The target is an AraC effector-binding domain-containing protein from Flavobacteriales, possibly just one domain of it. Its binding site combines helices, strands and loops, with aromatic side chains among polar and charged ones.

Target sequence: MQFMNPKVIQISEKNLIGMKSTMHHGQFSNIVTLWKRFMPNRRIIKNAVNNEFIALQEYIDFNNFEAAFDIWACIEVTNLDDITDGMETFTIPEGAYAVFLQKGMDASKTYQKIMTEWLPTSGYIIDDRPHFQVMGEKYKNGSPDSEEDFYVPVRKHQK

The starting design, a helical minibinder of 80 residues: MSELEEERKVLLEILERGFKELKNLSEEERKKVVDIMFGIPLLYKIAAKAVEEYPEEVEKIAKEADKIYEEYKKELRERR

Co-folded model of the target and the binder:
């Protein structure tokens, strides 16, 4: 499988409705607990933009792996006028994002190459905004044909 | 379930390989890879749909991942 370089694109803000939890690195069961809570309730969201899910990470200190951070299970919506009971809202800020497609179950290899090979020579650094992944129509649990987009917030770096 | 069992095997293999790679990386590189190796990108793939069909199996996989990470942290502290 050939790795594709990310595109850096300017993204307009995105309005989301979903559920959040707090975790530290290594508390992977917190992710499962969050999605177990969110998935049965997703269909009551009436103004979804599409059928995609968004996994979002809101870091307090990205470079401190001992710090707690928030995780979200969300759906993008057209507006925030109608708040769904039991859910919260989040707005992904506008800005530049390094965007890359990941196919299959090798997401960690792709992300690692981007972080260790592409990013150091790109002229960008990671910005203090949420990281997110979009799981669209091509997302298939456990399938080598599964596709998803990773959005990594970036800004230009002055040496 | 064959599909979920494959996801479990891949997750555990990635965590074990990441464990080895983290031991050999600088502290700065470790910070950059932690989310990739032990966290959010890997497990959300199995969580979104599988939690409705196979909730107990998915929770078991996640708890296995939690244990691997805790053993990794213990090894890092002992090497300092």
């Amino acid at each position: 499988m050939q790795f594709m370089n990310p595109k850096v694109i300017q993204i307009s803000e995105k309005n989301l409705i979903g559920m959040k939890s707090t975790m530290h690195h290594g508390q992977f069961s917190n992710i499962v607990t969050l999605w177990k809570r969110f998935m049965p309730n997703r269909r009551i969201i009436k103004n979804a933009v599409n059928n995609e899910f968004i996994a979002l990470q809101e870091y307090i200190d990205f470079n401190n792996f001992e710090a707690a951070f928030d995780i979200w299970a969300c759906i993008e919506v057209t507006n925030l006028d109608d708040i769904t009971d039991g859910m919260e809202t989040f707005t992904i800020p506008e800005g530049a994002y390094a965007v890359f497609l990941q196919k299959g179950m090798d997401a960690s290899k792709t992300y690692q190459k981007i972080m260790t090979e592409w990013l150091p020579t790109s002229g960008y650094i990671i910005d203090d905004r949420p990281h997110f992944q979009v799981m669209g129509e091509k997302y298939k649990n456990g399938s080598p044909d599964s596709e998803e987009d990773f959005y990594v917030p970036v800004r230009k770096h002055q040496k | 379930m064959s599909e979920l069992e494959e996801e479990r095997k891949v997750l555990l293999e990635i965590l074990e390989r990441g464990f080895k790679e983290l031991k050999n990386l600088s502290e700065e590189e470790r910070k950059k890879v932690v989310d990739i190796m032990f966290g959010i990108p890997l497990l959300y793939k199995i969580a979104a749909k599988a939690v409705e069909e196979y909730p107990e199996e998915v929770e078991k996989i996640a708890k296995e991942a939690d244990k691997i990470y805790e053993e990794y942290k213990k090894e890092l502290r002992e090497r300092r």

Every structure and every change in binding described here is computed, and none has been checked by experiment. Each mutant is built on and compared with the baseline, the best design so far.

## Mutant 1

Binder Lys49 has no steady contact, while Ala62 rests on target Ser29 and Val32. What happens with Lys49 to Leu and Ala62 to Thr?

Result: Computed binding goes down. Leu49 reaches target Tyr139 and Thr62 adds Phe28, but binder Glu59 loses its salt bridge to target Lys36, and binder Asp66 its hydrogen bonds to Ser29. The branched threonine may displace helix 4, though it is not tested alone.

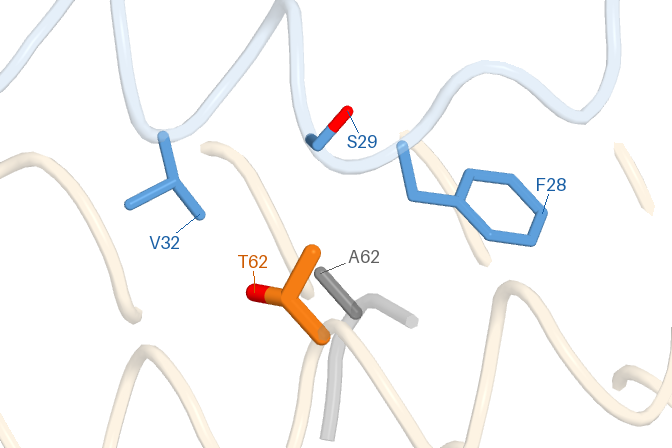
Ala62 to Thr beside Phe28, Ser29 and Val32, with the old side chain gray, the new one orange and target residues blue. These views use one predicted model apiece and draw its polar contacts as dashes; the text counts only contacts that most of the models share.

## Mutant 2

Glu7, in helix 1, hydrogen-bonds to the backbone of target Gly142, and loop residue Val34 lies against target His25 and Phe65. How do Glu7 to Phe and Val34 to Ser fare?

Result: The pair is predicted to be beneficial and becomes the baseline. Phe7 makes no steady contact and Ser34 only grazes target Phe65. The gain may be indirect, as binder Phe38 now meets Phe65 and the backbone of binder Ile46 bonds to target Tyr139.

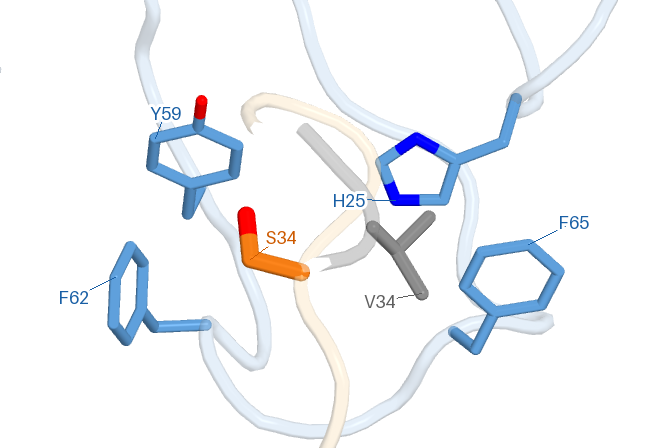
Val34 to Ser, with target His25, Tyr59, Phe62 and Phe65.

## Mutant 3

Loop residue Val33 has no lasting contact, and Gly39, in helix 3, just brushes target Ser108. Do Val33 to Ser and Gly39 to Val matter?

Result: They are predicted to be neutral. Ser33 stays unengaged, while Val39 reaches target Phe28 with no net benefit.

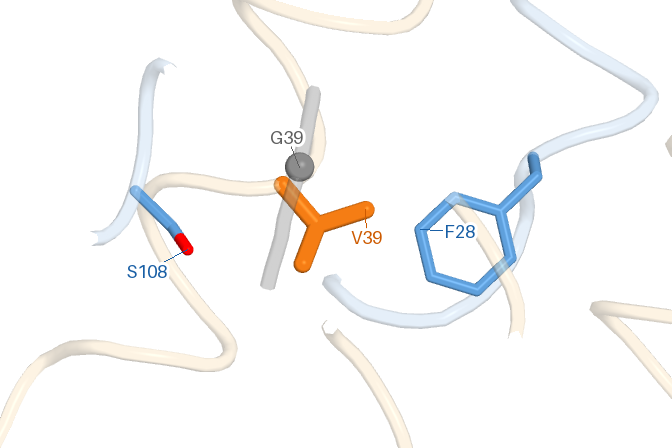
Gly39 to Val, with target Phe28 and Ser108.

## Mutant 4

Binder Ile46 touches target Met105 and bonds through its backbone to Tyr139. Binder Asp66 lies against target Gln27 and hydrogen-bonds to Phe28 and Ser29. What follows from Ile46 to Glu and Asp66 to Phe?

Result: The mutant is predicted to be severely damaging, and it cannot be placed reliably on the target. Phenylalanine cannot reproduce the aspartate's hydrogen bonds, and glutamate brings charge to a nonpolar contact. Either could be responsible.

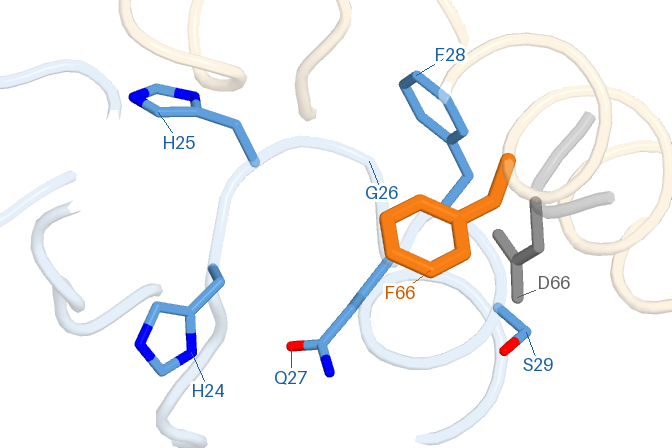
Asp66 to Phe, laid onto the baseline pose beside target His24 through Ser29.

## Mutant 5

Glu3, in helix 1, touches target Asn141 and Gly142, and Val58, in helix 4, sits on target Val32. What do Glu3 to Leu and Val58 to Asp do?

Result: Computed binding goes down sharply, and no trustworthy pose emerges. Forcing a carboxylate against a valine is the likelier cause, since burying charge is costly, but the replacements are not separated.

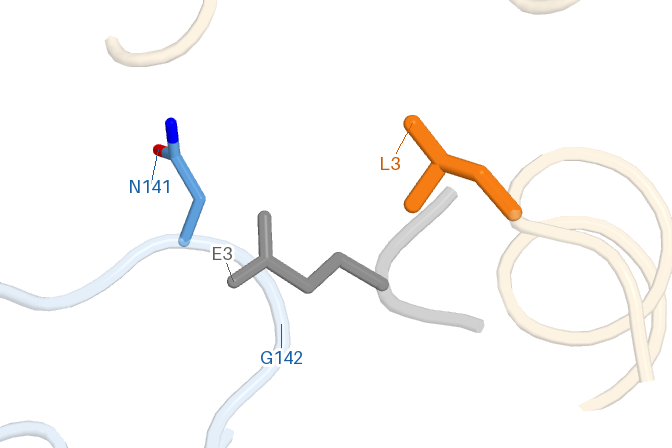
Glu3 to Leu, laid onto the baseline pose near target Asn141 and Gly142.

## Mutant 6

In helix 3, Ala48 fits against target Trp35 and Met135, and Val51 against target Lys36 and Met39. How does the calculation judge Ala48 to Leu with Val51 to Gln?

Result: The pair is disfavored. Leu48 keeps target Trp35 and trades Met135 for Met39, Phe53 and Tyr139, while Gln51 loses Met39. Crowding at one position or polarity at the other could explain the decline.

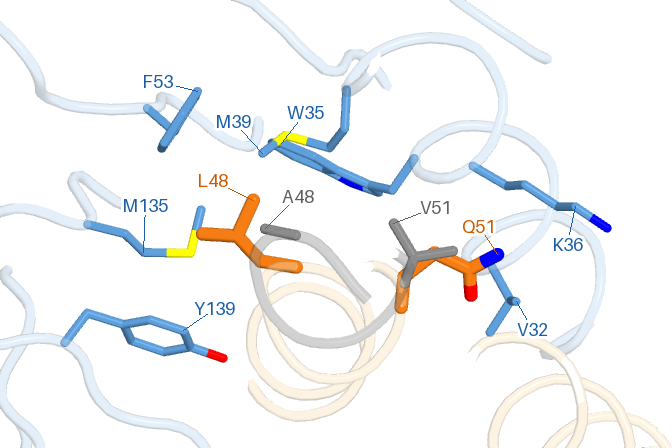
Ala48 to Leu and Val51 to Gln, with target residues including Trp35, Lys36, Met39 and Met135.

## Mutant 7

Binder Ile46 rests on target Met105, and in this baseline Lys49 leans on target Phe53 and Tyr139. What about Ile46 to Trp and Lys49 to Asp?

Result: They are predicted to be tolerated, without gain. Trp46 keeps the old contacts and extends to target Asn141 and Gly142. Asp49 gives up Phe53 but bonds to the Asn141 backbone. This edge of the site seems accommodating.

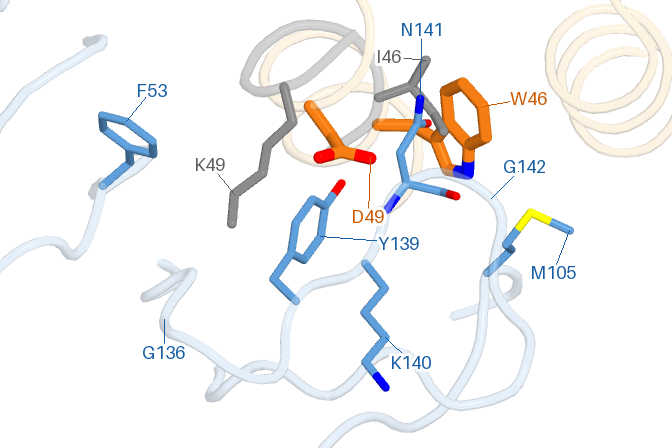
Ile46 to Trp and Lys49 to Asp, with target residues including Phe53, Met105, Tyr139 and Asn141.

## Mutant 8

Arg17, in helix 1, forms a salt bridge with target Asp106, and Ala50, in helix 3, grazes target Asn141. What comes of Arg17 to Gln and Ala50 to Leu?

Result: Computed binding hardly moves. Gln17 loses the bridge, Leu50 settles on target Asn141, and binder Arg77 pairs with target Glu66. The gains may offset the loss, or the old bridge may be worth little.

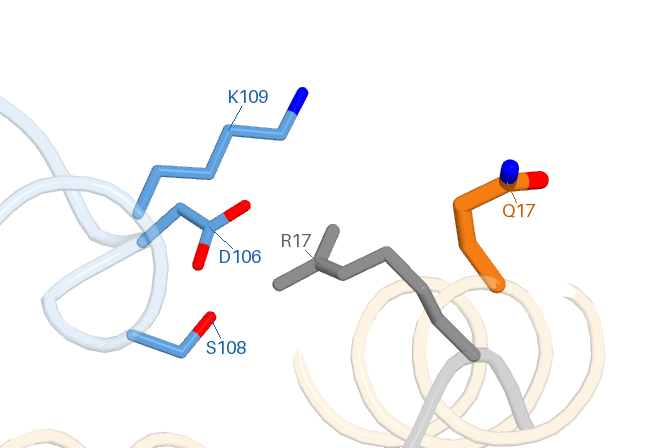
Arg17 to Gln, with target Asp106, Ser108 and Lys109.

## Mutant 9

Loop residue Met37 touches target Gln112 and bonds through its backbone to Ser108. What is the effect of Met37 to Gly?

Result: The replacement is predicted to be harmless, though no improvement. Gly37 holds neither contact, which suggests that they contribute little in this baseline.

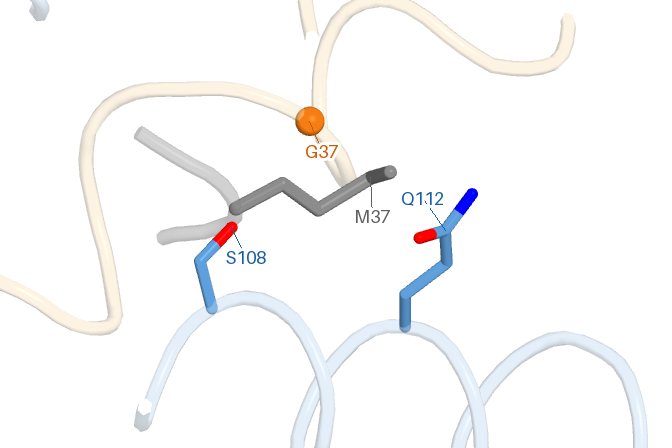
Met37 to Gly, with target Ser108 and Gln112.

## Mutant 10

Tyr69, in helix 4, covers target His25, Gly26, Phe28 and Phe65. How does Tyr69 to Leu compare?

Result: It is predicted to be harmful. Leu69 retains only target Gly26 and Phe28, and binder Lys73 turns from Glu66 toward His25 and Phe65. A broad ring probably spans these target loops better than leucine can.

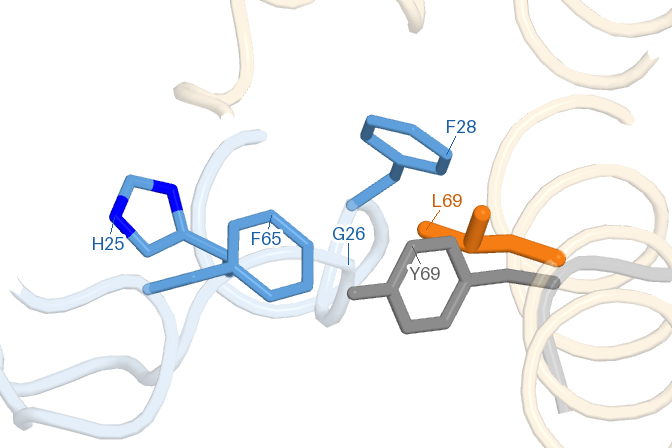
Tyr69 to Leu, with target His25, Gly26, Phe28 and Phe65.

## Mutant 11

Arg30, in helix 2, has no steady contact. Glu52, in helix 3, touches target Met39 and forms a salt bridge with Arg42. What happens with Arg30 to Val and Glu52 to Gln?

Result: The mutant is predicted to be deleterious. Val30 remains unengaged, and Gln52 keeps just a hydrogen bond to target Arg42. Losing the charge pair is a plausible cause, although valine could also unsettle helix 2.

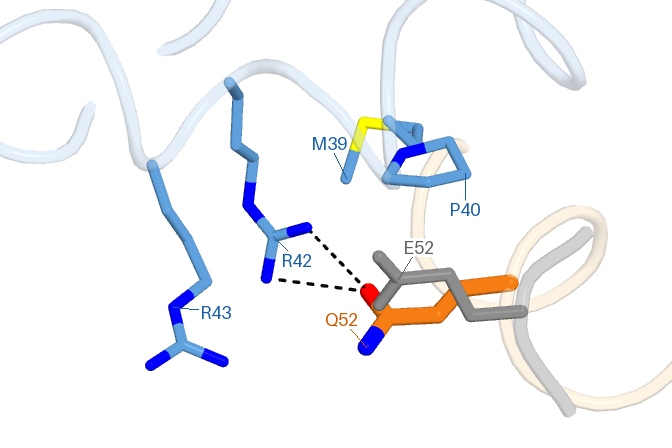
Glu52 to Gln, with target Met39, Pro40, Arg42 and Arg43.

## Mutant 12

Ala65, in helix 4, lies against target Phe28. What does Ala65 to Trp do?

Result: Computed binding goes down. Trp65 still touches only target Phe28, so its bulk finds no new partner and may strain a close fit.

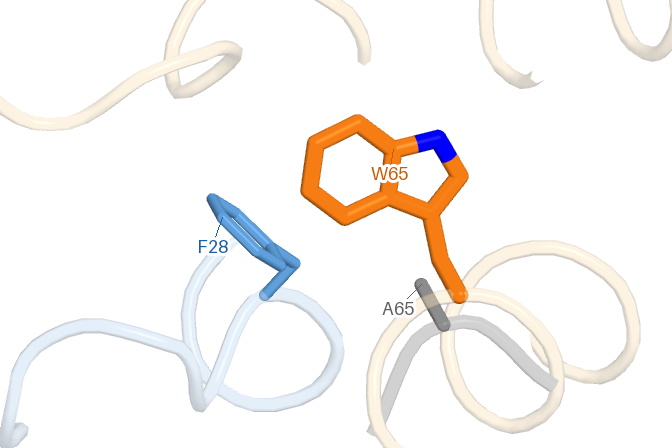
Ala65 to Trp, with target Phe28.

## Mutant 13

Loop residue Phe38 touches target Phe65, and Leu43, in helix 3, touches target Phe28 and Val32. How do Phe38 to Leu and Leu43 to Met fare?

Result: The pair is predicted to be neutral. Leu38 leaves target Phe65 and only brushes Ser108, while Met43 keeps Phe28 and exchanges Val32 for Ile31. Preserving hydrophobic character may be enough here.

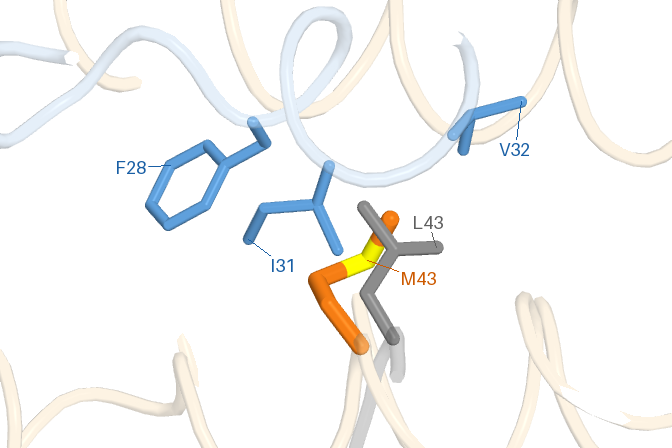
Leu43 to Met, with target Phe28, Ile31 and Val32.

## Mutant 14

Tyr44, in helix 3, nestles against target Ile31 and Ala55. What follows from Tyr44 to His?

Result: The replacement is predicted to be highly advantageous and becomes the baseline. His44 keeps both contacts, adds target Ile71 and hydrogen-bonds to Trp35. The smaller ring probably fits this hydrophobic recess better while offering Trp35 a polar partner. Elsewhere, binder Phe19 meets target Phe28.

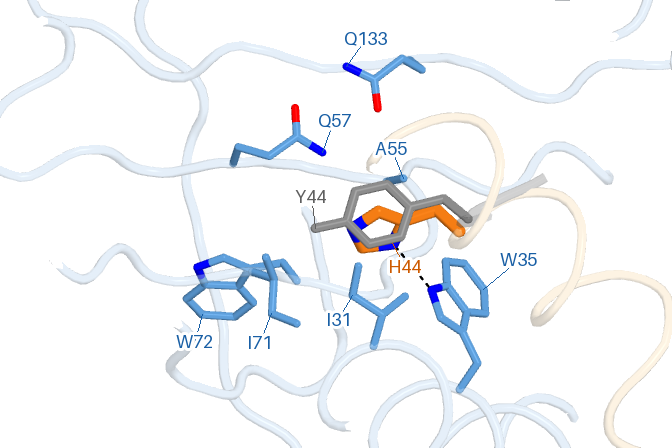
Tyr44 to His, with target residues including Ile31, Trp35, Ala55 and Ile71.

## Mutant 15

Binder Ala48 still sits against target Trp35 and Met135. What does Ala48 to Leu do by itself?

Result: It is disfavored by the calculation. Leu48 adds target Met39 and Phe53, but binder Phe19, Val33 and Ser34 lose contacts elsewhere. As in mutant 6, leucine may be too large, shifting the binder despite touching more.

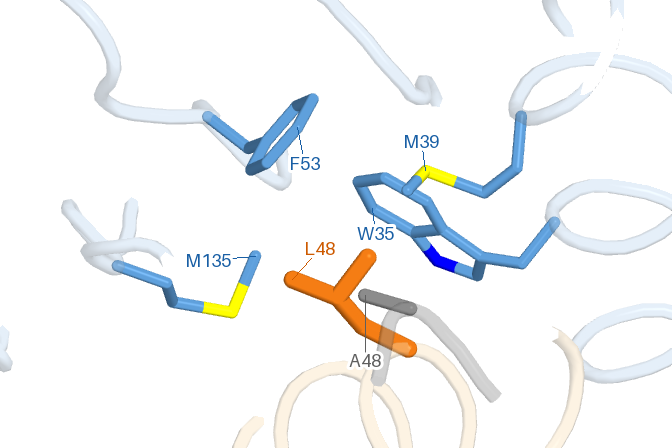
Ala48 to Leu, with target Trp35, Met39, Phe53 and Met135.

## Mutant 16

Phe19, in helix 1, lies against target Phe28 and Phe65. How does Phe19 to Glu compare?

Result: Computed binding goes down steeply. Glu19 has no steady contact, and helix 1 repositions, losing contacts with target Met105 and Asp106 and meeting Val32. A charged side chain presumably cannot stand in for a ring in this aromatic cluster.

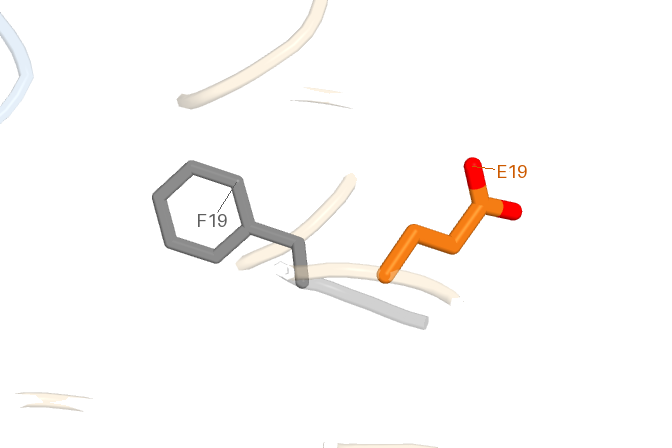
Phe19 to Glu, with the old binder laid onto the new pose and no target residue near enough to draw.

## Mutant 17

Loop residue Asp35 hydrogen-bonds to target His25 and Tyr59, while Ala50 now has no steady contact. What comes of Asp35 to Asn and Ala50 to Phe?

Result: The pair is predicted to be helpful and becomes the baseline. Asn35 lies against target Tyr59, bonds through its own backbone to His25 and Phe62, and bonds to the backbones of Asn64 and Ala67. Unlike a carboxylate, its amide can donate hydrogen bonds, which may suit this loop. Phe50 stays unengaged, but an indirect contribution remains possible.

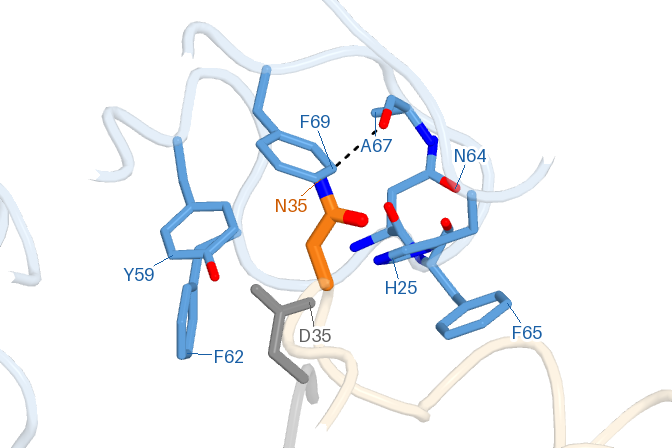
Asp35 to Asn, with the old binder laid onto the new pose, among target residues including His25, Tyr59, Phe62, Asn64 and Ala67.

## Mutant 18

Lys63, in helix 4, only skims target Ser29. Does Lys63 to Leu matter?

Result: Computed binding is essentially unchanged. Leu63 makes no lasting contact, consistent with a position outside the working interface.

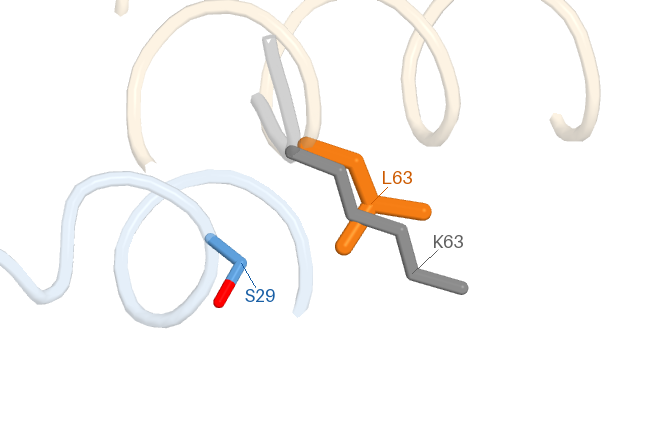
Lys63 to Leu, with target Ser29.

## Mutant 19

Loop residue Phe38 now rests on target Tyr111 and Gln112, and Tyr72, in helix 4, grazes target Glu66. What happens with Phe38 to Glu and Tyr72 to Arg?

Result: The mutant is predicted to be deleterious. Neither new residue holds a contact, and binder Phe19 and Leu22 lose target Phe65. Leucine was tolerated at position 38 in mutant 13, so lost hydrophobicity may matter more than the lost ring, though Arg72 could share the blame.

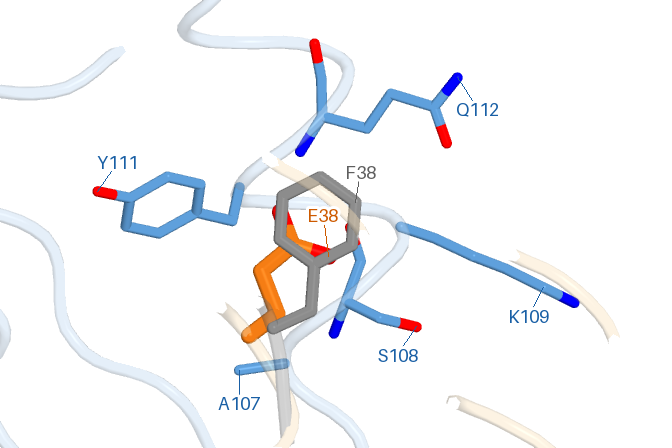
Phe38 to Glu, with target Ala107, Ser108, Lys109, Tyr111 and Gln112.

## What the target wants

The best design is mutant 17, which carries Glu7 to Phe, Val34 to Ser, Asp35 to Asn, Tyr44 to His and Ala50 to Phe. Its predicted binding is far better than that of the start, and its modelled interface is confident.

Final sequence: MSELEEFRKVLLEILERGFKELKNLSEEERKKVSNIMFGIPLLHKIAAKFVEEYPEEVEKIAKEADKIYEEYKKELRERR

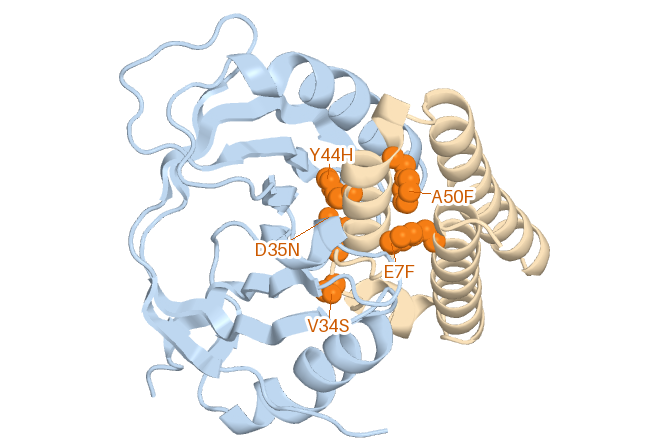
The final complex, with the target pale blue, the binder pale orange and side chains that differ from the start as orange spheres.

The predictions favor a hydrophobic interface with well-placed polar groups. The clearest single replacements support histidine at binder position 44, bonding to target Trp35, and aromatic rings at 19 and 69, near target Phe28 and His25 respectively. They also favor alanine at 48 and 65, where the binder approaches target Trp35 and Phe28 closely.

Evidence from paired replacements is less certain. It points to asparagine at binder position 35 for the target loop around Phe62, and to nonpolar side chains at 38, 43 and 58. It also supports keeping binder Asp66 against the backbone of target Phe28 and Ser29, and binder Glu52 opposite target Arg42.

The predictions argue against putting charge on hydrophobic contacts, enlarging snugly placed alanines and removing those polar anchors. Extra contacts alone do not promise better computed binding, because a side chain that touches more may disturb the fit elsewhere.